Q: How does a small protein grip a site where charged and polar side chains, exposed backbone and greasy patches lie side by side? Any polar group it covers gives up water and needs a new partner. Here the target is a lysozyme from Eubacteriales, and the binder is a 64-residue minibinder.

Target sequence: MNKTTSTAGIALIKRFEGCRLEAYKCPADVWTIGYGHTGSVDGKAIGAGMKITLQKADELLKADLAKFEAKVNKYDKYKWTQNEFDAMVSFAYNIGNIDQLTAKGTRTKDMIAAKLPAYNKAAGKVLAGLTKRRKAEQELFLRK

Starting binder: MTKEEMKELYRRIYEKAKNGEDYKPVLKEFYLKLKASGVFVNPHSLVESVAVNMEQGLDWEEFI

Backbone model:
């Protein structure tokens, strides 16, 4: 029925998301820690000098993925395999949603897979890091 | 945040990034308003998210 991100999906996300165990300001000038976590850790606001363990970073990532998992589970018509679901969560975590990739559910799975590589440009430039991520997401999506 | 406000902020971030201008203040405002509206995005790559979505044209206007 509703899925959660598997170990393989989490590994994919970690491969492309940096992990910082000491709080830092992200490009949006927001206090951030772990794999892009913002807000608070155990009820304490994130700020200068805060440190967490790698285990805590993993816990925060899994919890933070819930909102993106909901966005992917919204499209239950696809009957996502675990691999497809994990790839879609990785895409949503990076790009914000899958509404655009699925064209609000009107694309077939084959079309979704074919379209993934196209989400690799920013300000008219192909970004090598996005190309690599989209390819890894496509490979996982198509894996049996 | 209204849809019109969202589109204006989104456009301003994209234009600044494209032109090599300082987008950080607009990016911070956008992120905080998205969060306050219950829209969850990865703040670490938010500029990337904005720019990639905008490159997709029609998909952008319906999905942010």
């Amino acid at each position: 029925m509703n899925k959660t991100t598997s170990t393989a999906g989490i590994a994919l996300i970690k491969r492309f998301e940096g992990c910082r165990l000491e709080a830092y300001k992200c490009p949006a000038d927001v206090w951030t820690i772990g794999y892009g976590h913002t807000g608070s850790v155990d009820g304490k606001a994130i700020g200068a000098g805060m440190k967490i363990t790698l285990q805590k970073a993993d816990e925060l990532l899994k919890a933070d993925l819930a909102k993106f998992e909901a966005k992917v589970n919204k499209y239950d018509k696809y009957k996502w395999t675990q691999n497809e679901f994990d790839a879609m969560v990785s895409f949503a975590y990076n790009i914000g949603n899958i509404d655009q990739l699925t064209a609000k559910g009107t694309r077939t799975k084959d079309m979704i897979a074919a379209k993934l590589p196209a989400y690799n440009k920013a300000a008219g430039k192909v970004l090598a890091g996005l190309t690599k991520r989209r390819k890894a997401e496509q490979e996982l999506f198509l894996r049996k | 945040m209204t849809k019109e406000e969202m589109k204006e902020l989104y456009r301003r971030i994209y234009e600044k990034a494209k032109n090599g201008e300082d987008y950080k203040p607009v990016l911070k405002e956008f992120y905080l308003k998205l969060k306050a509206s219950g829209v969850f995005v990865n703040p670490h790559s938010l500029v990337e998210s904005v720019a990639v979505n905008m490159e997709q044209g029609l998909d952008w206007e319906e999905f942010i």

A: Every structure here is computed, and every effect on binding is a judgment from modelling, not a measurement. Each candidate carries one or two swaps in the binder and is compared with the reference, the best design so far.

Q: The binder's Phe63, in its tail, rests on the target's Asp99 and Gln100. Does Phe63 to Leu weaken the predicted interaction?

A: No, it is essentially unaffected, and the starting design remains the reference. Leu63 makes a backbone hydrogen bond to the target's Lys71, while the binder's Glu62 leaves its salt bridge with Lys104 and nears the like-charged Asp99. The tail seems able to settle in more than one way.

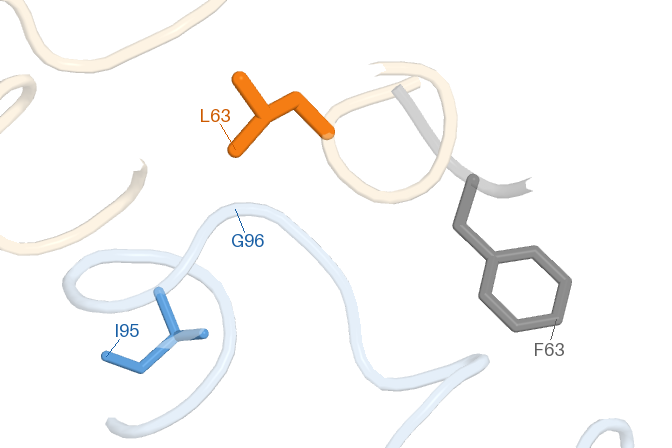
Phe63 to Leu, with the old binder laid onto the new pose, the old side chain gray, the new one orange, and the target's Ile95 and Gly96 blue. The close-ups each come from a single predicted structure, whose polar contacts are dashed; a bond that most other predictions lack is treated as absent in the text.

Q: In the binder's central loop, Asn42 hydrogen-bonds to the target's Glu17 and touches Tyr93, while Pro43 lies against its Thr38. Is predicted binding diminished with Asn42 to Ile plus Pro43 to Asn?

A: Yes, diminished, and neither swap is kept. The binder cannot be placed reliably, so its new contacts are unknown. Losing a polar side chain or the proline's stiffness could be responsible.

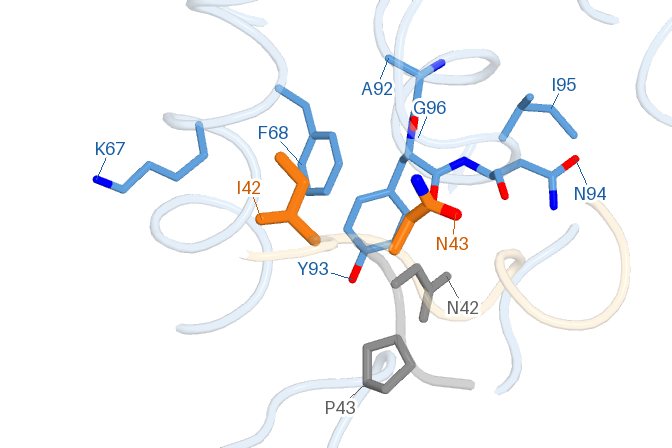
Asn42 to Ile and Pro43 to Asn, laid onto the earlier pose, near the target's Phe68, Tyr93 and Asn94.

Q: Ala51, on the binder's third helix, touches the target's Ala122. Would Ala51 to Leu be considered affinity-maturing?

A: Yes, it matures predicted affinity, and this candidate becomes the reference. Leu51 also sits on Ala122, perhaps covering more of its nonpolar surface. The gain comes although the binder's Asn42, Glu48 and Glu62 lose interactions with the target's Glu17, Leu130 and Lys104, respectively.

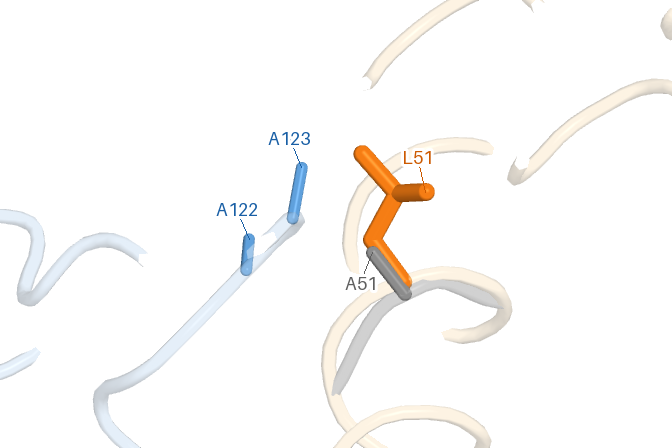
Ala51 to Leu beside the target's Ala122 and Ala123.

Q: Does Pro43 to Leu, at the loop position against the target's Thr38, weaken the interaction?

A: Yes, it is predicted to, so proline stays. Leucine reaches the target's Cys26 and Val30 as well as Thr38, and nearby loop residues gain contacts, while the binder's Tyr14 comes off Ala123. Proline's restraint on the loop may be worth more than the added contact.

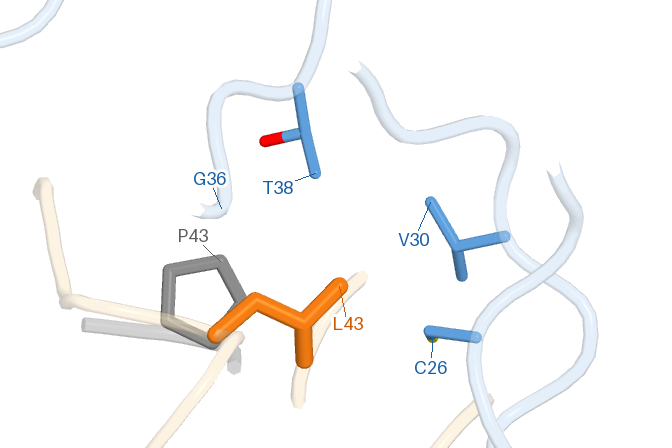
Pro43 to Leu among the target's Cys26, Val30 and Thr38.

Q: Is binding diminished when that same neighbour of Thr38 takes a charge, in Pro43 to Arg?

A: Yes, modelled binding is diminished, and the reference stands. Arginine spreads over the target's Cys26, Ala28, Val30 and Thr38. With both a greasy and a charged replacement faring worse, the likely issue is proline's shape.

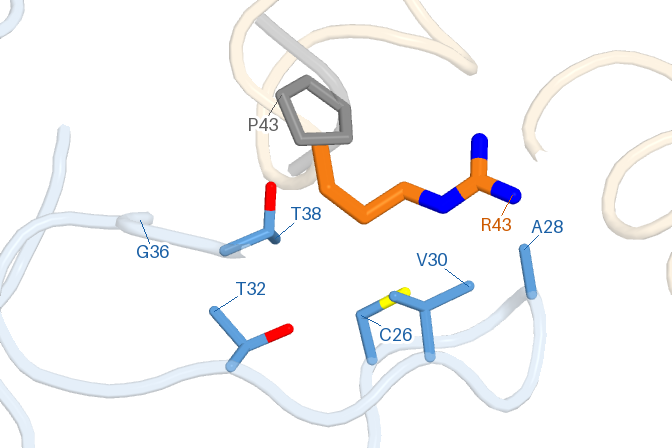
Pro43 to Arg with the target's Cys26, Ala28, Val30 and Thr38.

Q: Ala36, on the binder's second helix, has no lasting contact with the target. Would Ala36 to Glu mature affinity?

A: No, predicted affinity stays flat, and the swap is dropped. Glutamate finds no steady partner either, which probably explains the indifference.

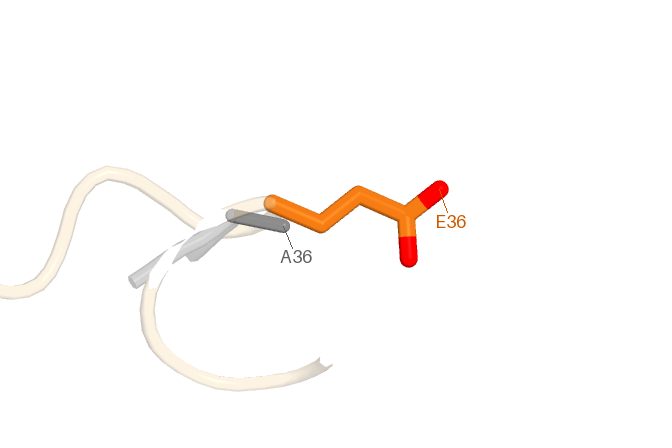
Ala36 to Glu, with no target residue close enough to draw.

Q: The binder's loop residue His44 hydrogen-bonds to the target's Tyr24 and lies against both it and Gly36. Does His44 to Asp weaken the interaction?

A: No, the predicted interaction tightens, and Asp44 joins Leu51 in the reference. It keeps the bond and the packing with Tyr24. The binder's Asn42 regains its bond to Glu17, while its Tyr31 and Phe40 reach the target's Ala28 and Asp64. A compact acceptor for the tyrosine hydroxyl may let the loop seat better.

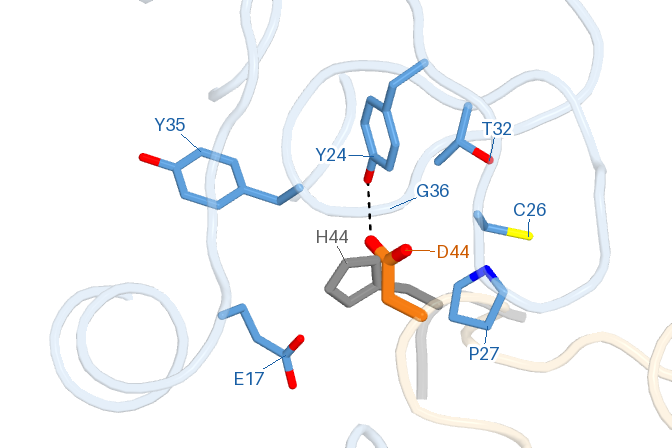
His44 to Asp near the target's Glu17, Tyr24 and Gly36.

Q: The binder's Phe40, in the same loop, lies on the target's Asp64, Lys67 and Phe68. Glu55, on the third helix, touches the target's Lys121 and Ala122 and hydrogen-bonds to the backbone of Ala123 and Gly124. Is binding diminished with Phe40 to Lys plus Glu55 to Asp?

A: No, it is predicted to be enhanced, and both enter the reference. Lys40 keeps the same neighbours and adds a salt bridge to Asp64. Asp55 retains the backbone bonds and rests on Ala123, while the binder's Leu51 and Val52 gain contact with Ala123 and Ala122. Charge pairing, a snugger helix or both could account for it.

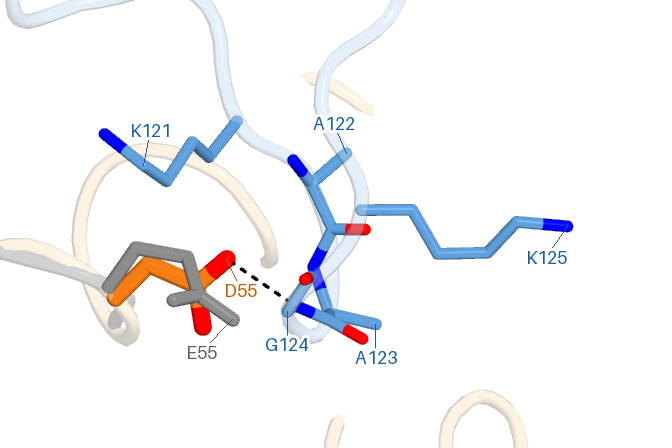
Glu55 to Asp beside the target's loop from Lys121 to Lys125.

Q: Tyr31, on the binder's second helix, leans on the target's Val30 and Thr38 and hydrogen-bonds to the latter. Would Tyr31 to Val count as affinity-maturing?

A: No, it erodes predicted affinity severely, so tyrosine stays. No dependable bound arrangement emerges. Valine has neither the ring's reach nor its hydroxyl, and probably removes an anchor.

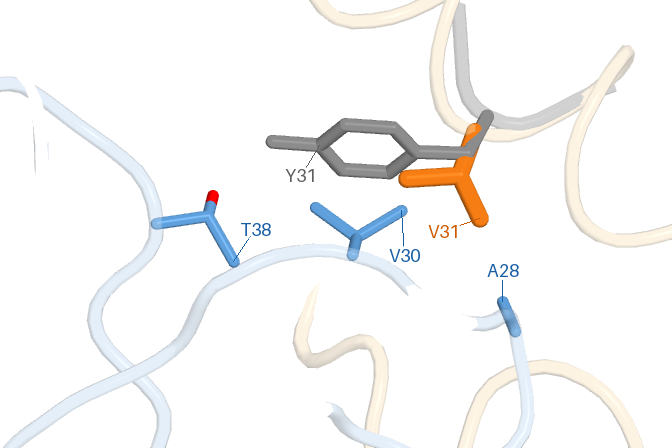
Tyr31 to Val with the target's Ala28, Val30 and Thr38.

Q: Glu48, on the binder's third helix, hydrogen-bonds to the target's Asn94. Does Glu48 to Leu weaken the interaction?

A: No, the computed interaction is essentially unaffected, and the reference keeps glutamate. Leucine gives up the bond and meets the target's Leu130 instead, apparently an even trade of polar for nonpolar contact.

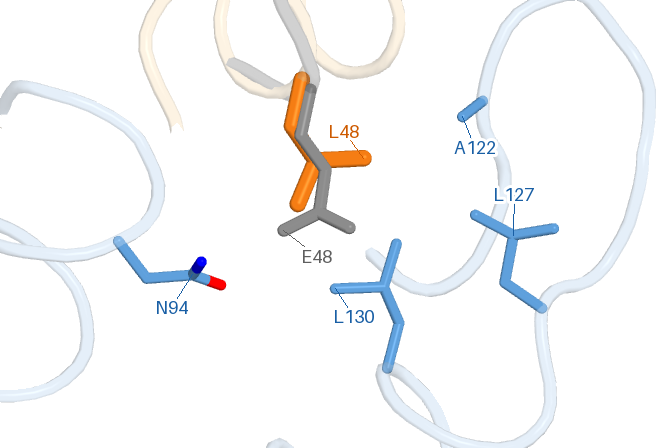
Glu48 to Leu near the target's Asn94, Leu127 and Leu130.

Q: Tyr14, on the binder's first helix, rests on the target's Ala123, and its loop residue Gly38 grazes the target's Lys67. Is binding diminished with Tyr14 to His plus Gly38 to Asn?

A: No, predicted binding is undiminished, though no better, and neither is carried forward. His14 only brushes Ala123, and Asn38 stays at the fringe of Lys67. Both positions look peripheral, although opposing effects could be cancelling.

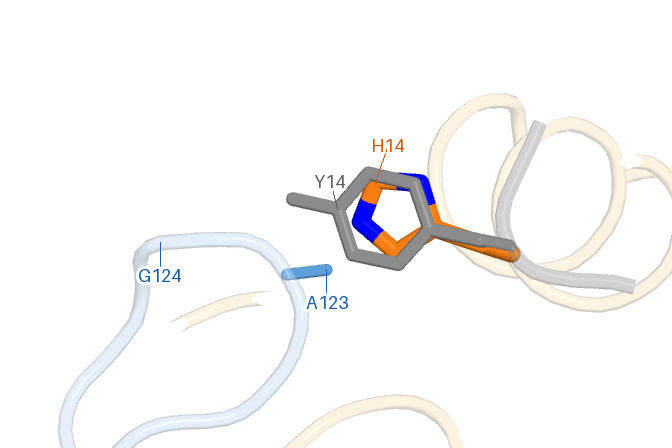
Tyr14 to His beside the target's Ala123 and Gly124.

Q: Ser49, on the binder's third helix, sits against the target's Ile95. Would Ser49 to Val mature affinity?

A: No, it erodes modelled affinity and is set aside. Valine still meets Ile95, but despite some new contacts elsewhere, the binder's Tyr31 loses its bond to Thr38 and its Lys40 loses the salt bridge to Asp64. The branched side chain may nudge the whole binder out of place.

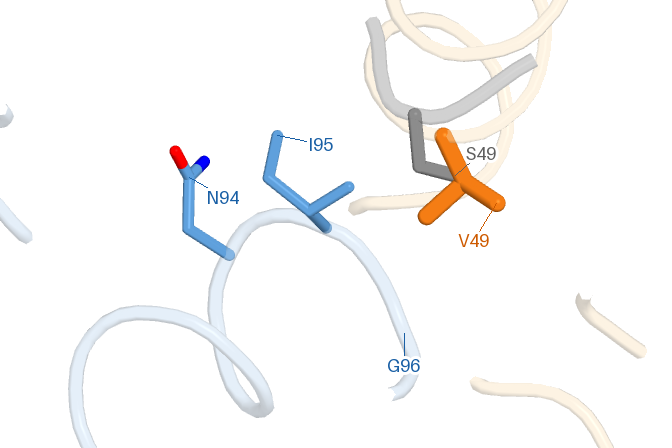
Ser49 to Val against the target's Asn94, Ile95 and Gly96.

Q: The binder's Leu51 now covers the target's Ala122 and Ala123. Does Leu51 to Val weaken the interaction?

A: Yes, it weakens in the prediction, and leucine stays. Valine touches both alanines, but the binder's Tyr14 leaves Ala123 and its Ile64 loses a backbone hydrogen bond to the target's Asn97. Since alanine and valine both trail leucine, reach probably matters here.

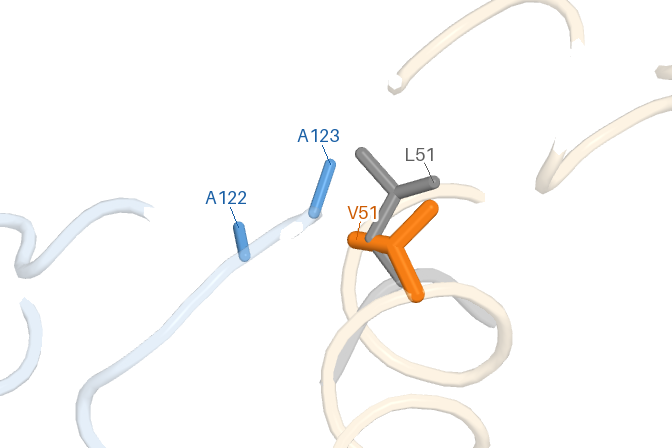
Leu51 to Val beside the target's Ala122 and Ala123.

Q: The binder's Lys40 pairs with the target's Asp64 and touches Lys67 and Phe68, while Asp55 holds the target backbone at Ala123 and Gly124. Is binding diminished with Lys40 to Tyr plus Asp55 to Met?

A: Yes, predicted binding is greatly diminished, and the reference is unchanged. The placement is too uncertain to read contacts from. Tyrosine cannot supply the positive charge, and methionine is a poor hydrogen-bond acceptor, so either might contribute.

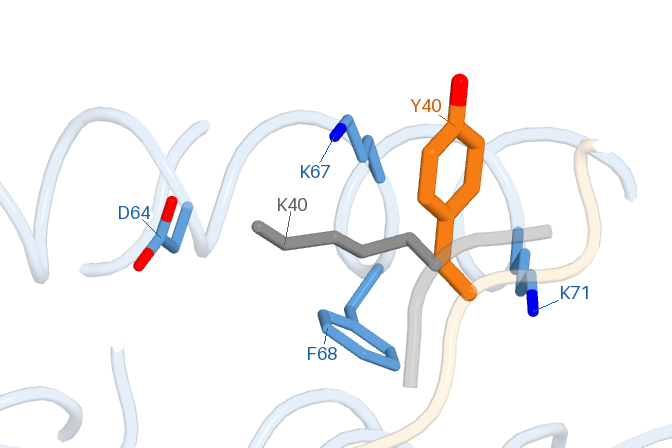
Lys40 to Tyr with the target's Asp64, Lys67, Phe68 and Lys71.

Q: The binder's Asn42 bonds to the target's Glu17 and the backbone of Tyr93, and Leu51 lies on the target's alanine pair. Would Asn42 to Val plus Leu51 to Phe be affinity-maturing?

A: No, expected affinity erodes sharply, and both are discarded. No trustworthy complex results. Valine cannot make asparagine's side-chain hydrogen bonds, and phenylalanine may be too bulky, but this candidate cannot separate the two.

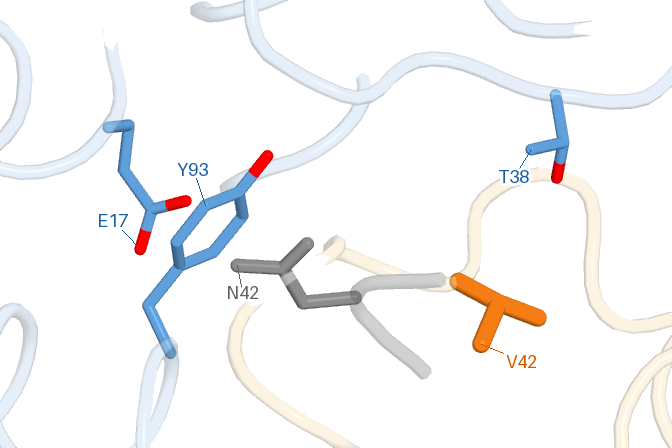
Asn42 to Val near the target's Glu17, Thr38 and Tyr93.

Q: Val52, on the binder's third helix, nestles among the target's Ile95, Tyr119 and Ala122. Does Val52 to Ile weaken the interaction?

A: Yes, the modelled interaction weakens, so valine remains. Isoleucine keeps those neighbours and adds the target's Leu130, while the binder's Ile64 loses its backbone bond to Asn97. The hollow may already be full with valine.

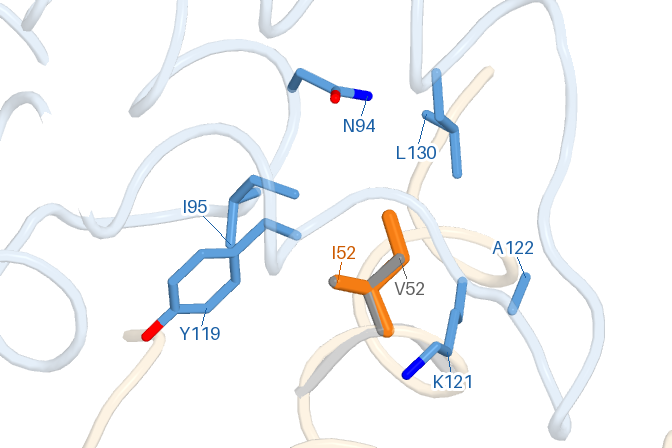
Val52 to Ile among the target's Ile95, Tyr119, Ala122 and Leu130.

Q: Take the binder's Lys40, bridged to the target's Asp64, together with Asn42, bonded to the target's Glu17 and Tyr93. Is binding diminished with Lys40 to Pro plus Asn42 to Pro?

A: Yes, it is predicted to fall a long way, and the reference holds. Pro40 still touches the target's Lys67 and Phe68, and Pro42 its Phe68 and Tyr93, but the salt bridge and hydrogen bonds vanish. Those losses, perhaps with a distorted loop, are the likely cause.

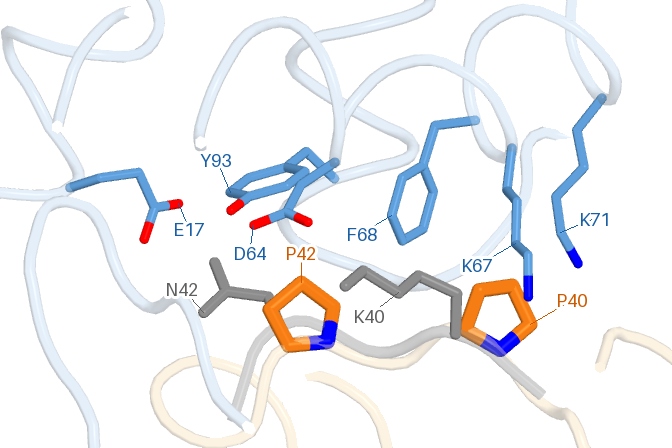
Lys40 to Pro and Asn42 to Pro near the target's Glu17, Asp64, Phe68 and Tyr93.

Q: In the binder's tail, Leu58 rests on the target's Gln100, and Glu62 only skims the target's Asn97, Asp99, Gln100 and Lys104. Would Leu58 to Ala plus Glu62 to Asp mature affinity?

A: Yes, it matures predicted affinity, and this candidate becomes the reference. Ala58 hardly reaches Gln100, while Asp62 makes a backbone hydrogen bond to Asn97 and a salt bridge with Lys104. Smaller side chains may let the tail lie closer, though neither swap can be credited alone.

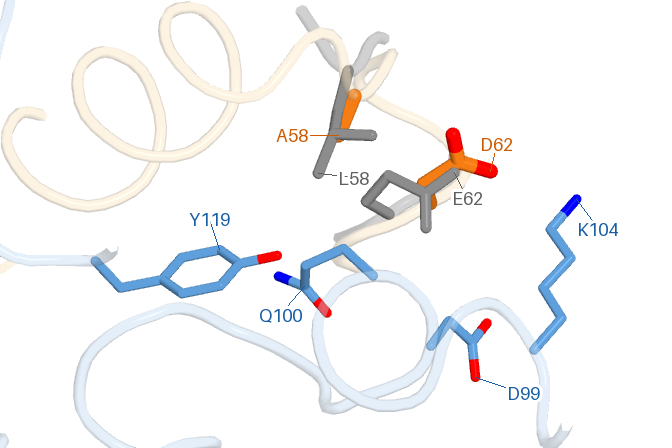
Leu58 to Ala and Glu62 to Asp with the target's Asp99, Gln100 and Lys104.

Q: Which design comes out best overall?

A: That one, predicted to bind far better than the start. It carries Phe40 to Lys, His44 to Asp, Ala51 to Leu, Glu55 to Asp, Leu58 to Ala and Glu62 to Asp.

Final binder: MTKEEMKELYRRIYEKAKNGEDYKPVLKEFYLKLKASGVKVNPDSLVESVLVNMDQGADWEDFI

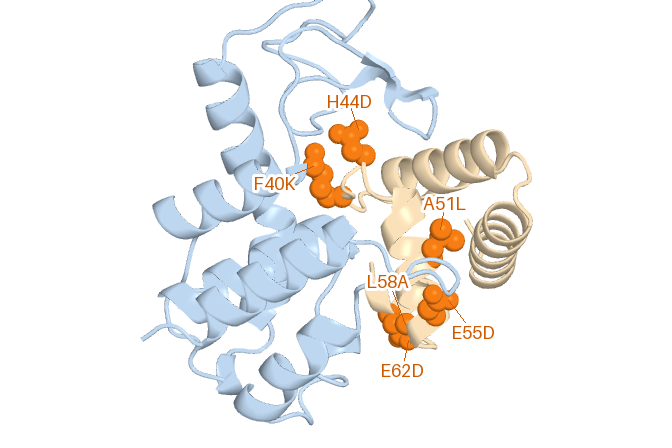
The final complex, with the target pale blue, the binder pale orange, and side chains that differ from the start as orange spheres.

Q: So what does this target want from a binder?

A: The predictions favor a central binder loop with matched polar partners: Lys40 for the target's Asp64, Asn42 for its Glu17 and Tyr93 backbone, and Asp44 for its Tyr24, with Pro43 probably holding the shape. Nearby, they strongly favor keeping Tyr31 against the target's Val30 and Thr38.

Along the binder's third helix they favor careful sizing: small Ser49 on the target's Ile95, nonpolar Leu51 over its Ala122 and Ala123, and compact Val52 between its Ile95 and Tyr119. The binder's Asn53 and Gln56 bond to target backbone but are untested. Short acids appear to suit binder positions 55 and 62, facing exposed backbone and Lys104, although the evidence there, as at 40, 42 and 58, comes only from paired swaps.

The predictions disfavor shrinking Tyr31 or Leu51, enlarging Ser49 or Val52, replacing Pro43, and stripping the polar partners from 40, 42 and 55. Fit appears to count for more than spread, since a side chain can touch more of this target and still lower predicted binding.